Scientist: The target is a retrotransposon gag domain-containing protein from Serpula lacrymans var. lacrymans: MSNAAASKPTKFGQIVSFDGMPDQANRWILSAKAYFDINDTIYDLDKKKVFEALSHMEEGAALAWKETKLTEYTGLGKYPKWADFKTDFNGTFITANIKGRKEERGKKVEEANHPQQYN

The starting design is a 72-residue minibinder: VKKIDDKALDAMEFVILVFKYFLRRGSSKNKKKIKKLIRELEKALKAAKKGNEAAVDDFKDVMKELNKLLKQ

Backbone model:
Amino acid sequence: MSNAAASKPTKFGQIVSFDGMPDQANRWILSAKAYFDINDTIYDLDKKKVFEALSHMEEGAALAWKETKLTEYTGLGKYPKWADFKTDFNGTFITANIKGRKEERGKKVEEANHPQQYN
Amino acid sequence: VKKIDDKALDAMEFVILVFKYFLRRGSSKNKKKIKKLIRELEKALKAAKKGNEAAVDDFKDVMKELNKLLKQ
Repeated sequence: MSNAAASKPTKFGQIVSFDGMPDQANRWILSAKAYFDINDTIYDLDKKKVFEALSHMEEGAALAWKETKLTEYTGLGKYPKWADFKTDFNGTFITANIKGRKEERGKKVEEANHPQQYN
Repeated sequence: VKKIDDKALDAMEFVILVFKYFLRRGSSKNKKKIKKLIRELEKALKAAKKGNEAAVDDFKDVMKELNKLLKQ
């Protein structure tokens, strides 16, 4: 087995590769948050978190999204706060997937949303 | 004394990392030119860290040139 990209193998808590599959997106971004929280002495700047997360997006829709974002950042000459990066990620991969999936099941509301509006 | 904001220096450093990513990823006929411009960004960042305000403007000019090349 080869360790092609990193000097360390995948370990408990380490960020795994994300290829853009919507069903895995929420788990992936939460695992990235946990990794940064555990290693907070290393990841003490938002630029480190943003670049580390992007470095694990090397295939599929994740790669395309990564390159779109990197082009945006060099065009603006700045990088986002980690919280804004997460919001953008969630809007792209999580919120869109939830809407598409819910159409198949009929009219259900999001769990954390206005329970009184549920029929 | 020093007028160059640490956040501006951080952004310059991040931008260099991004252009290095595009250099390595590309099989572009512009690789030599892109590599030269990235070196100019690195020199400008060093000078900016020493308080040279003109180097920040130099960085922005080189960054615009790189963005134009990457759009071609």

How does it sit?

Colleague: All structures and outcomes here are computed, not measured. Binder helix 1 lays Phe14, Leu17, Val18 and Phe22 across a largely hydrophobic patch including target Phe51, Leu70 and Tyr73, while its Asp10 and Glu13 pair with target Lys47. Helix 3 reaches target Thr74 and the loop beyond.

Scientist: Binder Asp10 makes a salt bridge to target Lys47. Does asparagine in place of Asp10 give a better binder?

Colleague: No, it's predicted to be poorer. No reliable pose emerges, so I can only infer that the starting interface depends on that charge pair.

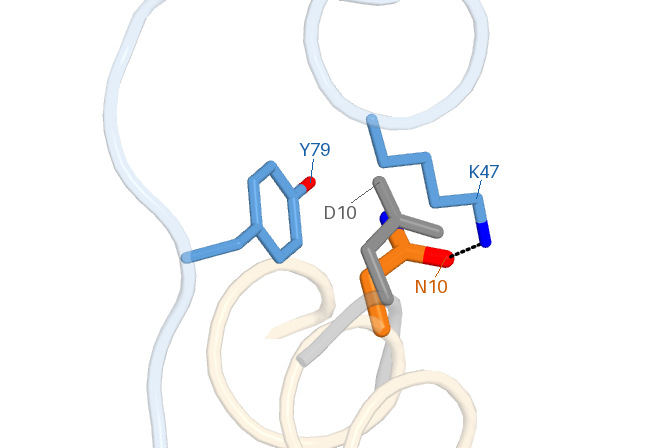
Asparagine (orange) in place of Asp10 (gray), with target Lys47 and Tyr79 in blue. Each close-up shows one of several predicted models, with close polar atoms joined by dashes; a bond that most other predictions lack is treated as absent in the text.

Scientist: Is binding better with serine in place of Asp10, plus glutamine in place of Asn67, which hydrogen-bonds to target Thr74?

Colleague: It's predicted to be worse, with an uncertain placement. Either polar attachment could be disrupted, and their effects can't be separated.

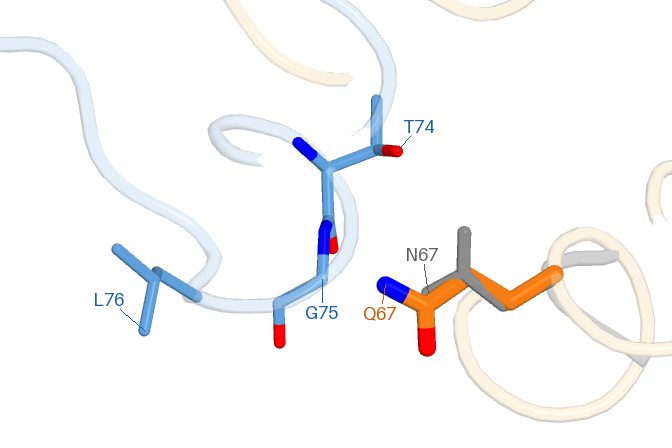
Glutamine in place of Asn67, overlaid on the earlier pose, with target Thr74, Gly75 and Leu76.

Scientist: Binder Met63, in helix 3, rests against target Gly77. Does arginine in place of Met63 outperform the start?

Colleague: Yes, in the predictions, and it becomes the current lead. Arginine keeps that contact and hydrogen-bonds to target Thr74's backbone. Carbonyls are often exposed where a helix ends, which probably suits a long hydrogen-bond donor.

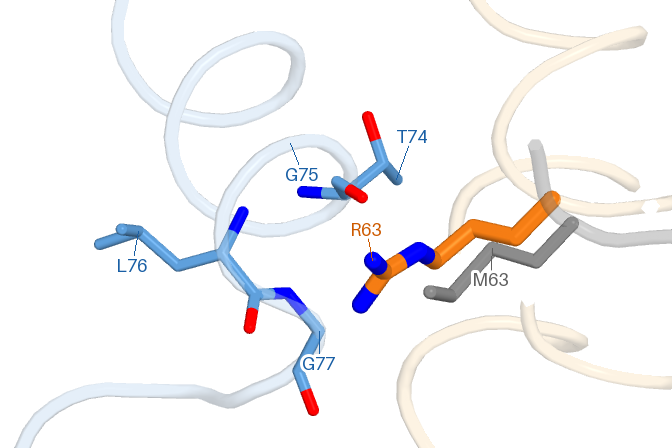
Arginine in place of Met63, with target Thr74 through Gly77.

Scientist: Binder Val15 also touches target Gly77, from helix 1. How does alanine in place of Val15 fare against the current lead?

Colleague: It's expected to fare worse. Alanine only grazes target Thr74. Elsewhere the binder gains contacts with target Glu67 but loses others, including a salt bridge to target Glu58. The smaller side chain may let the helix shift.

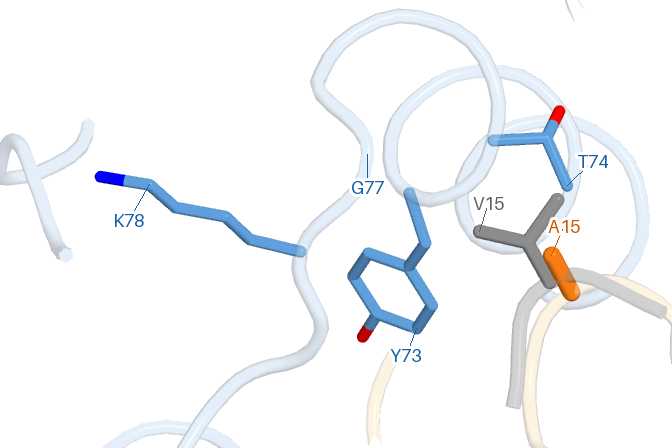
Alanine in place of Val15, with target Tyr73, Thr74, Gly77 and Lys78.

Scientist: Binder Glu13 pairs with target Lys47, while Tyr21 hydrogen-bonds to target Lys66 and lies against target Leu70. Is valine in place of Glu13, with leucine in place of Tyr21, beneficial, detrimental or neutral?

Colleague: Strongly detrimental, as computed, with no dependable pose. Removing both a charge and an aromatic hydrogen-bonding group plausibly loosens both ends of the contact surface.

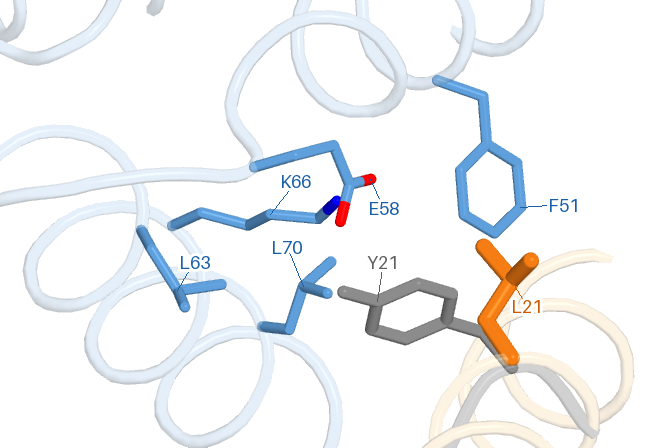
Leucine in place of Tyr21, overlaid on the earlier pose, with target residues including Lys66 and Leu70.

Scientist: Binder Phe14 nestles among target Lys47, Phe51, Tyr73 and Tyr79, and binder Arg63 bonds to target Thr74's backbone. Do isoleucine in place of Phe14 and glutamine in place of Arg63 make a better binder?

Colleague: No, a far poorer one is predicted, and its position is unresolved. Isoleucine may fill the aromatic pocket badly, and glutamine may fall short of the backbone.

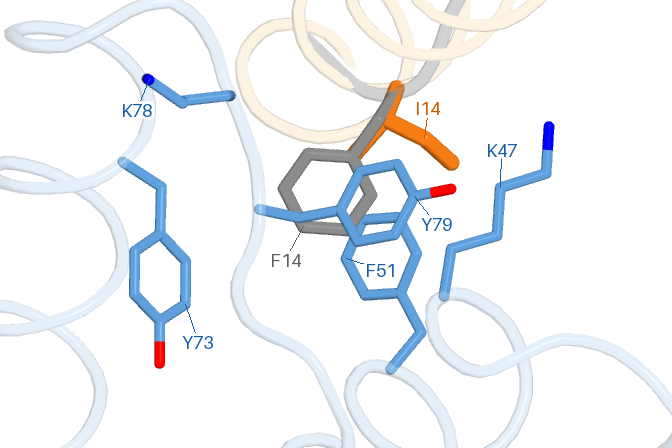
Isoleucine in place of Phe14, overlaid on the earlier pose, with target residues including Phe51, Tyr73 and Tyr79.

Scientist: Binder Ala11 touches target Lys78, and Val15 meets target Gly77. Is binding better with asparagine in place of Ala11 and isoleucine in place of Val15?

Colleague: Better, yes, by prediction, and both carry forward. Asn11 contacts target Lys78 and Tyr79, hydrogen-bonding to the latter's backbone, while Ile15 spans target Thr74 and Gly77. Either or both may tighten the hold on this loop.

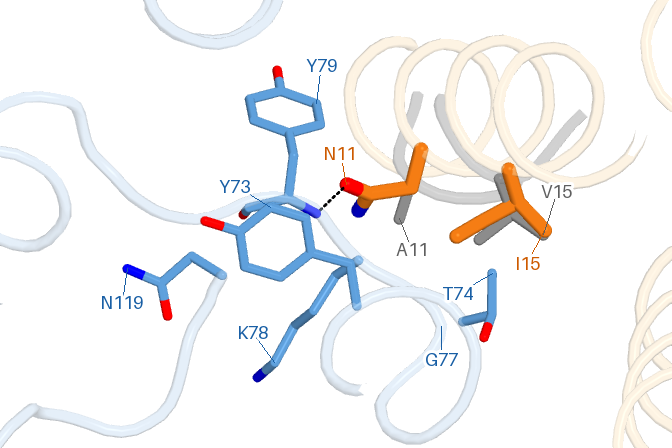
Asparagine in place of Ala11 and isoleucine in place of Val15, with target residues including Thr74, Gly77, Lys78 and Tyr79.

Scientist: Binder Glu13 still pairs with target Lys47, and Phe19 leans on target Thr74. Does a candidate with serine in place of Glu13 and isoleucine in place of Phe19 outperform the current lead?

Colleague: No, it's modelled to underperform badly. Both new residues merely brush those partners, and binder Asn11 and Asn67 lose their hydrogen bonds to the target backbone. The shorter side chains seem to unsettle the wider interface.

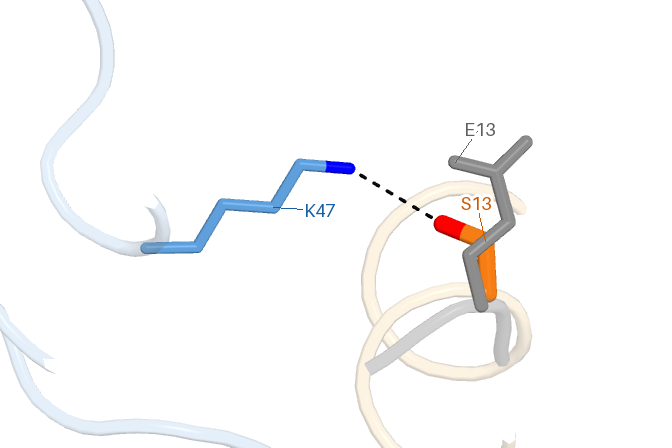
Serine in place of Glu13, with target Lys47.

Scientist: Binder Arg63 now bonds to the backbone of target Thr74 and Gly75 and touches Gly77. How does methionine in place of Arg63 fare?

Colleague: Worse, according to the prediction. Methionine retains the contact with target Gly77, but its side chain cannot donate hydrogen bonds, which suggests those bonds are arginine's advantage.

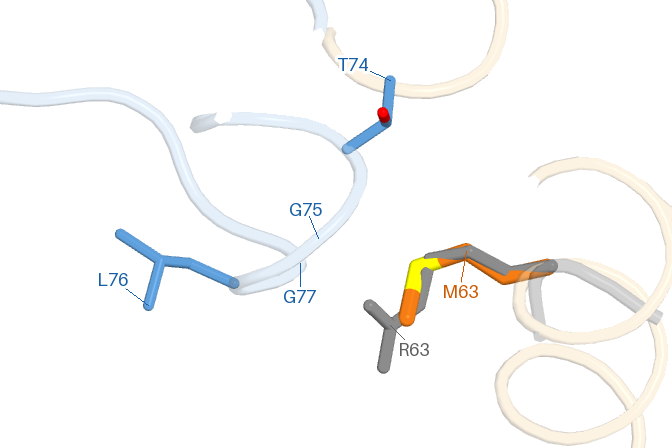
Methionine in place of Arg63, with target Thr74 through Gly77.

Scientist: Binder Asp10 pairs with target Lys47 and also touches target Tyr79. Which label fits glutamate in place of Asp10: beneficial, detrimental or neutral?

Colleague: Detrimental, as modelled. Glutamate hydrogen-bonds to target Tyr79 but loses target Lys47. The charge is unchanged, so the extra length probably misplaces it.

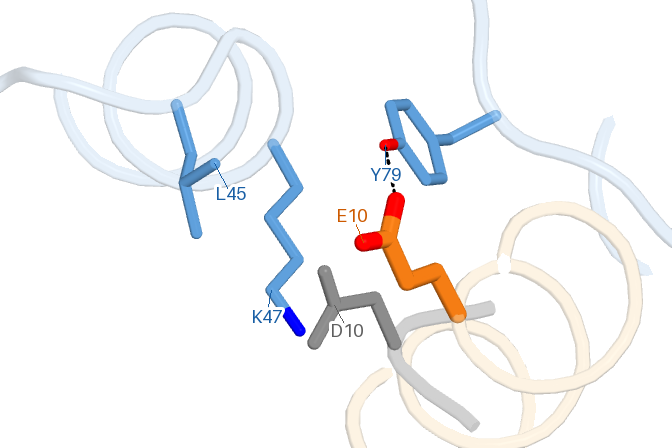
Glutamate in place of Asp10, with target Leu45, Lys47 and Tyr79.

Scientist: Starting from those same aspartate contacts, does asparagine in place of Asp10 make the current lead a better binder?

Colleague: Yes, it's predicted to be better, and it's kept. Asparagine hydrogen-bonds to target Lys47 and stays against target Tyr79. This same mutation hurt the starting design. Perhaps the changes at binder positions 11, 15 and 63 now secure the pose without that salt bridge, though the contacts don't explain why the neutral residue wins.

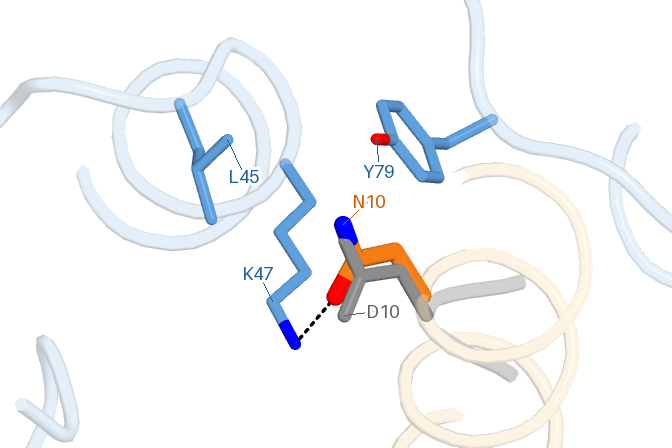
Asparagine in place of Asp10, with target Leu45, Lys47 and Tyr79.

Scientist: The binder's own Leu70, in helix 3, has no consistent target contact. Is binding better with arginine in place of Leu70?

Colleague: Predicted binding is about unchanged, so leucine stays. Arginine hydrogen-bonds to target Thr71, but a peripheral bond may only repay the cost of displacing water and restraining a flexible side chain.

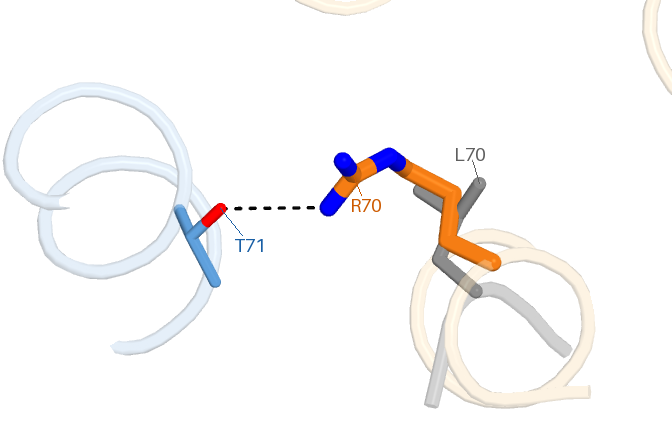
Arginine in place of binder Leu70, with target Thr71.

Scientist: Binder Asn10 bonds to target Lys47, and Asn67 to target Thr74's side chain and backbone. Does glutamine in place of Asn10, with valine in place of Asn67, outperform the current lead?

Colleague: No, it's expected to underperform by a wide margin. Gln10 leaves target Lys47 for target Leu45 and Tyr79, while Val67 touches target Thr74 without hydrogen bonds. Excess length and lost polarity could both contribute.

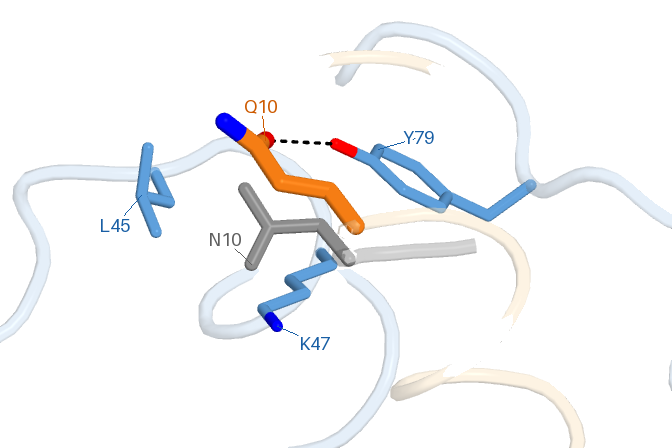
Glutamine in place of Asn10, with target Leu45, Lys47 and Tyr79.

Scientist: Binder Phe14 fills the aromatic pocket, and Leu17 covers target Phe51. How does tyrosine in place of Phe14, with lysine in place of Leu17, fare?

Colleague: Far worse in the prediction, and the pose changes. Tyr14 hydrogen-bonds to target Asp37, while Lys17 finds no stable partner. Burying a hydroxyl or a charge in the original hydrophobic patch is probably too costly.

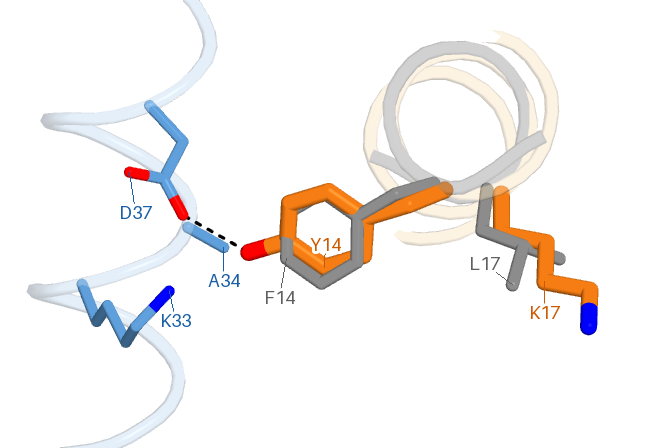
Tyrosine in place of Phe14 and lysine in place of Leu17, with the old binder overlaid on the new pose near target Lys33, Ala34 and Asp37.

Scientist: With binder Phe14 in that pocket and Asn67 holding target Thr74, how would you label methionine in place of Phe14 plus glutamine in place of Asn67?

Colleague: Strongly detrimental to predicted binding. Met14 misses target Val50 and Tyr73, and binder Leu17 loses target Phe51. Gln67 still hydrogen-bonds to target Thr74, with backbone bonds now to target Thr71 and Gly75. Poorer pocket filling is a plausible cause, but neither mutation is tested alone.

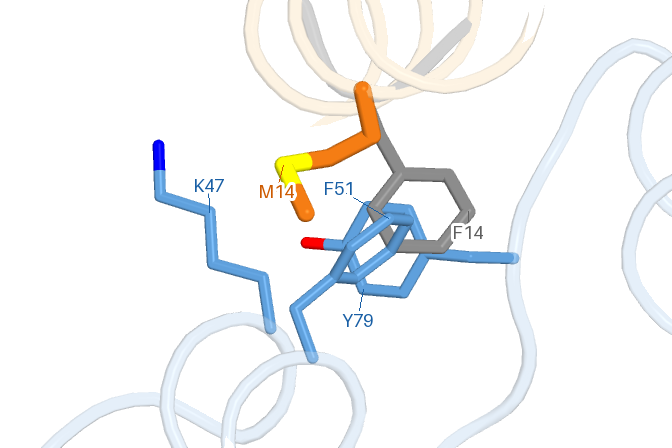
Methionine in place of Phe14, with the old binder overlaid on the new pose near target Lys47, Phe51 and Tyr79.

Scientist: Binder Ile15 sits against target Thr74 and Gly77. Does arginine in place of Ile15 give a better binder?

Colleague: No, it's computed to be far poorer, without a trustworthy pose. A long, charged side chain probably doesn't fit this close against the loop.

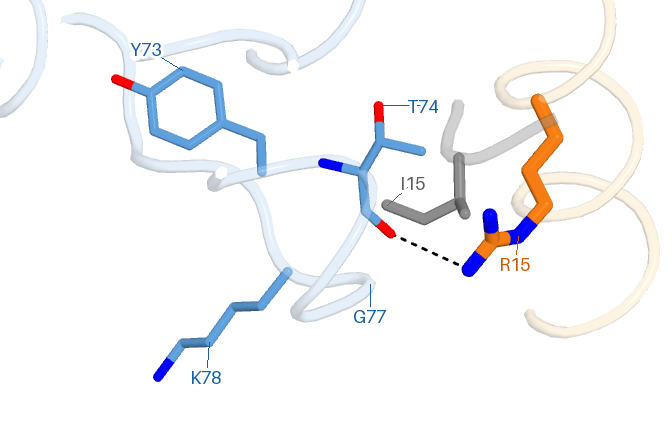
Arginine in place of Ile15, with target Tyr73, Thr74, Gly77 and Lys78.

Scientist: Which candidate is best overall?

Colleague: The one with asparagine in place of both Asp10 and Ala11, isoleucine in place of Val15 and arginine in place of Met63. It has a confidently modelled interface and is predicted to bind far better than the start: VKKIDDKALNNMEFIILVFKYFLRRGSSKNKKKIKKLIRELEKALKAAKKGNEAAVDDFKDVRKELNKLLKQ

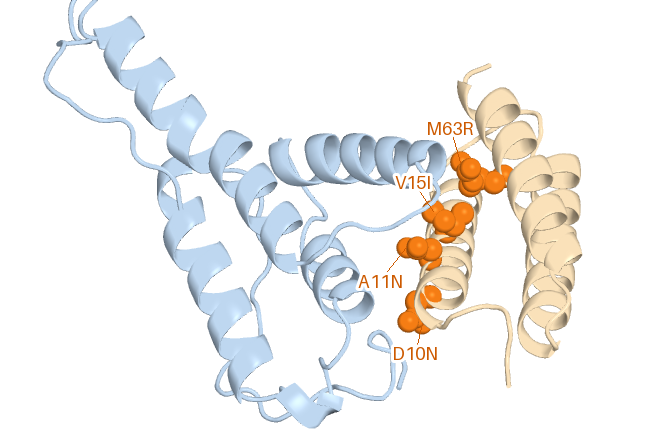
The final complex, with the target pale blue, the binder pale orange and the mutated side chains as orange spheres.

Scientist: What does this target want from a binder?

Colleague: The predictions favor a hydrophobic face on helix 1, with Phe14 in the target's aromatic pocket, Leu17 beside it and a branched residue like isoleucine at 15. Around that, they favor hydrogen-bond donors for the target backbone at Thr74, Gly75 and Tyr79, supplied by binder Arg63, Asn67 and Asn11. Near target Lys47, they favor Glu13 and a short polar residue at 10: aspartate in the starting design, asparagine once the loop contacts are reinforced.

They disfavor lengthening binder residue 10, shrinking 15 or making it arginine, and giving up the hydrogen bonds at 63. Replacing binder Glu13, Phe14, Leu17, Phe19, Tyr21 or Asn67 also looks risky, although that evidence, like the support for Asn11, comes only from paired mutations.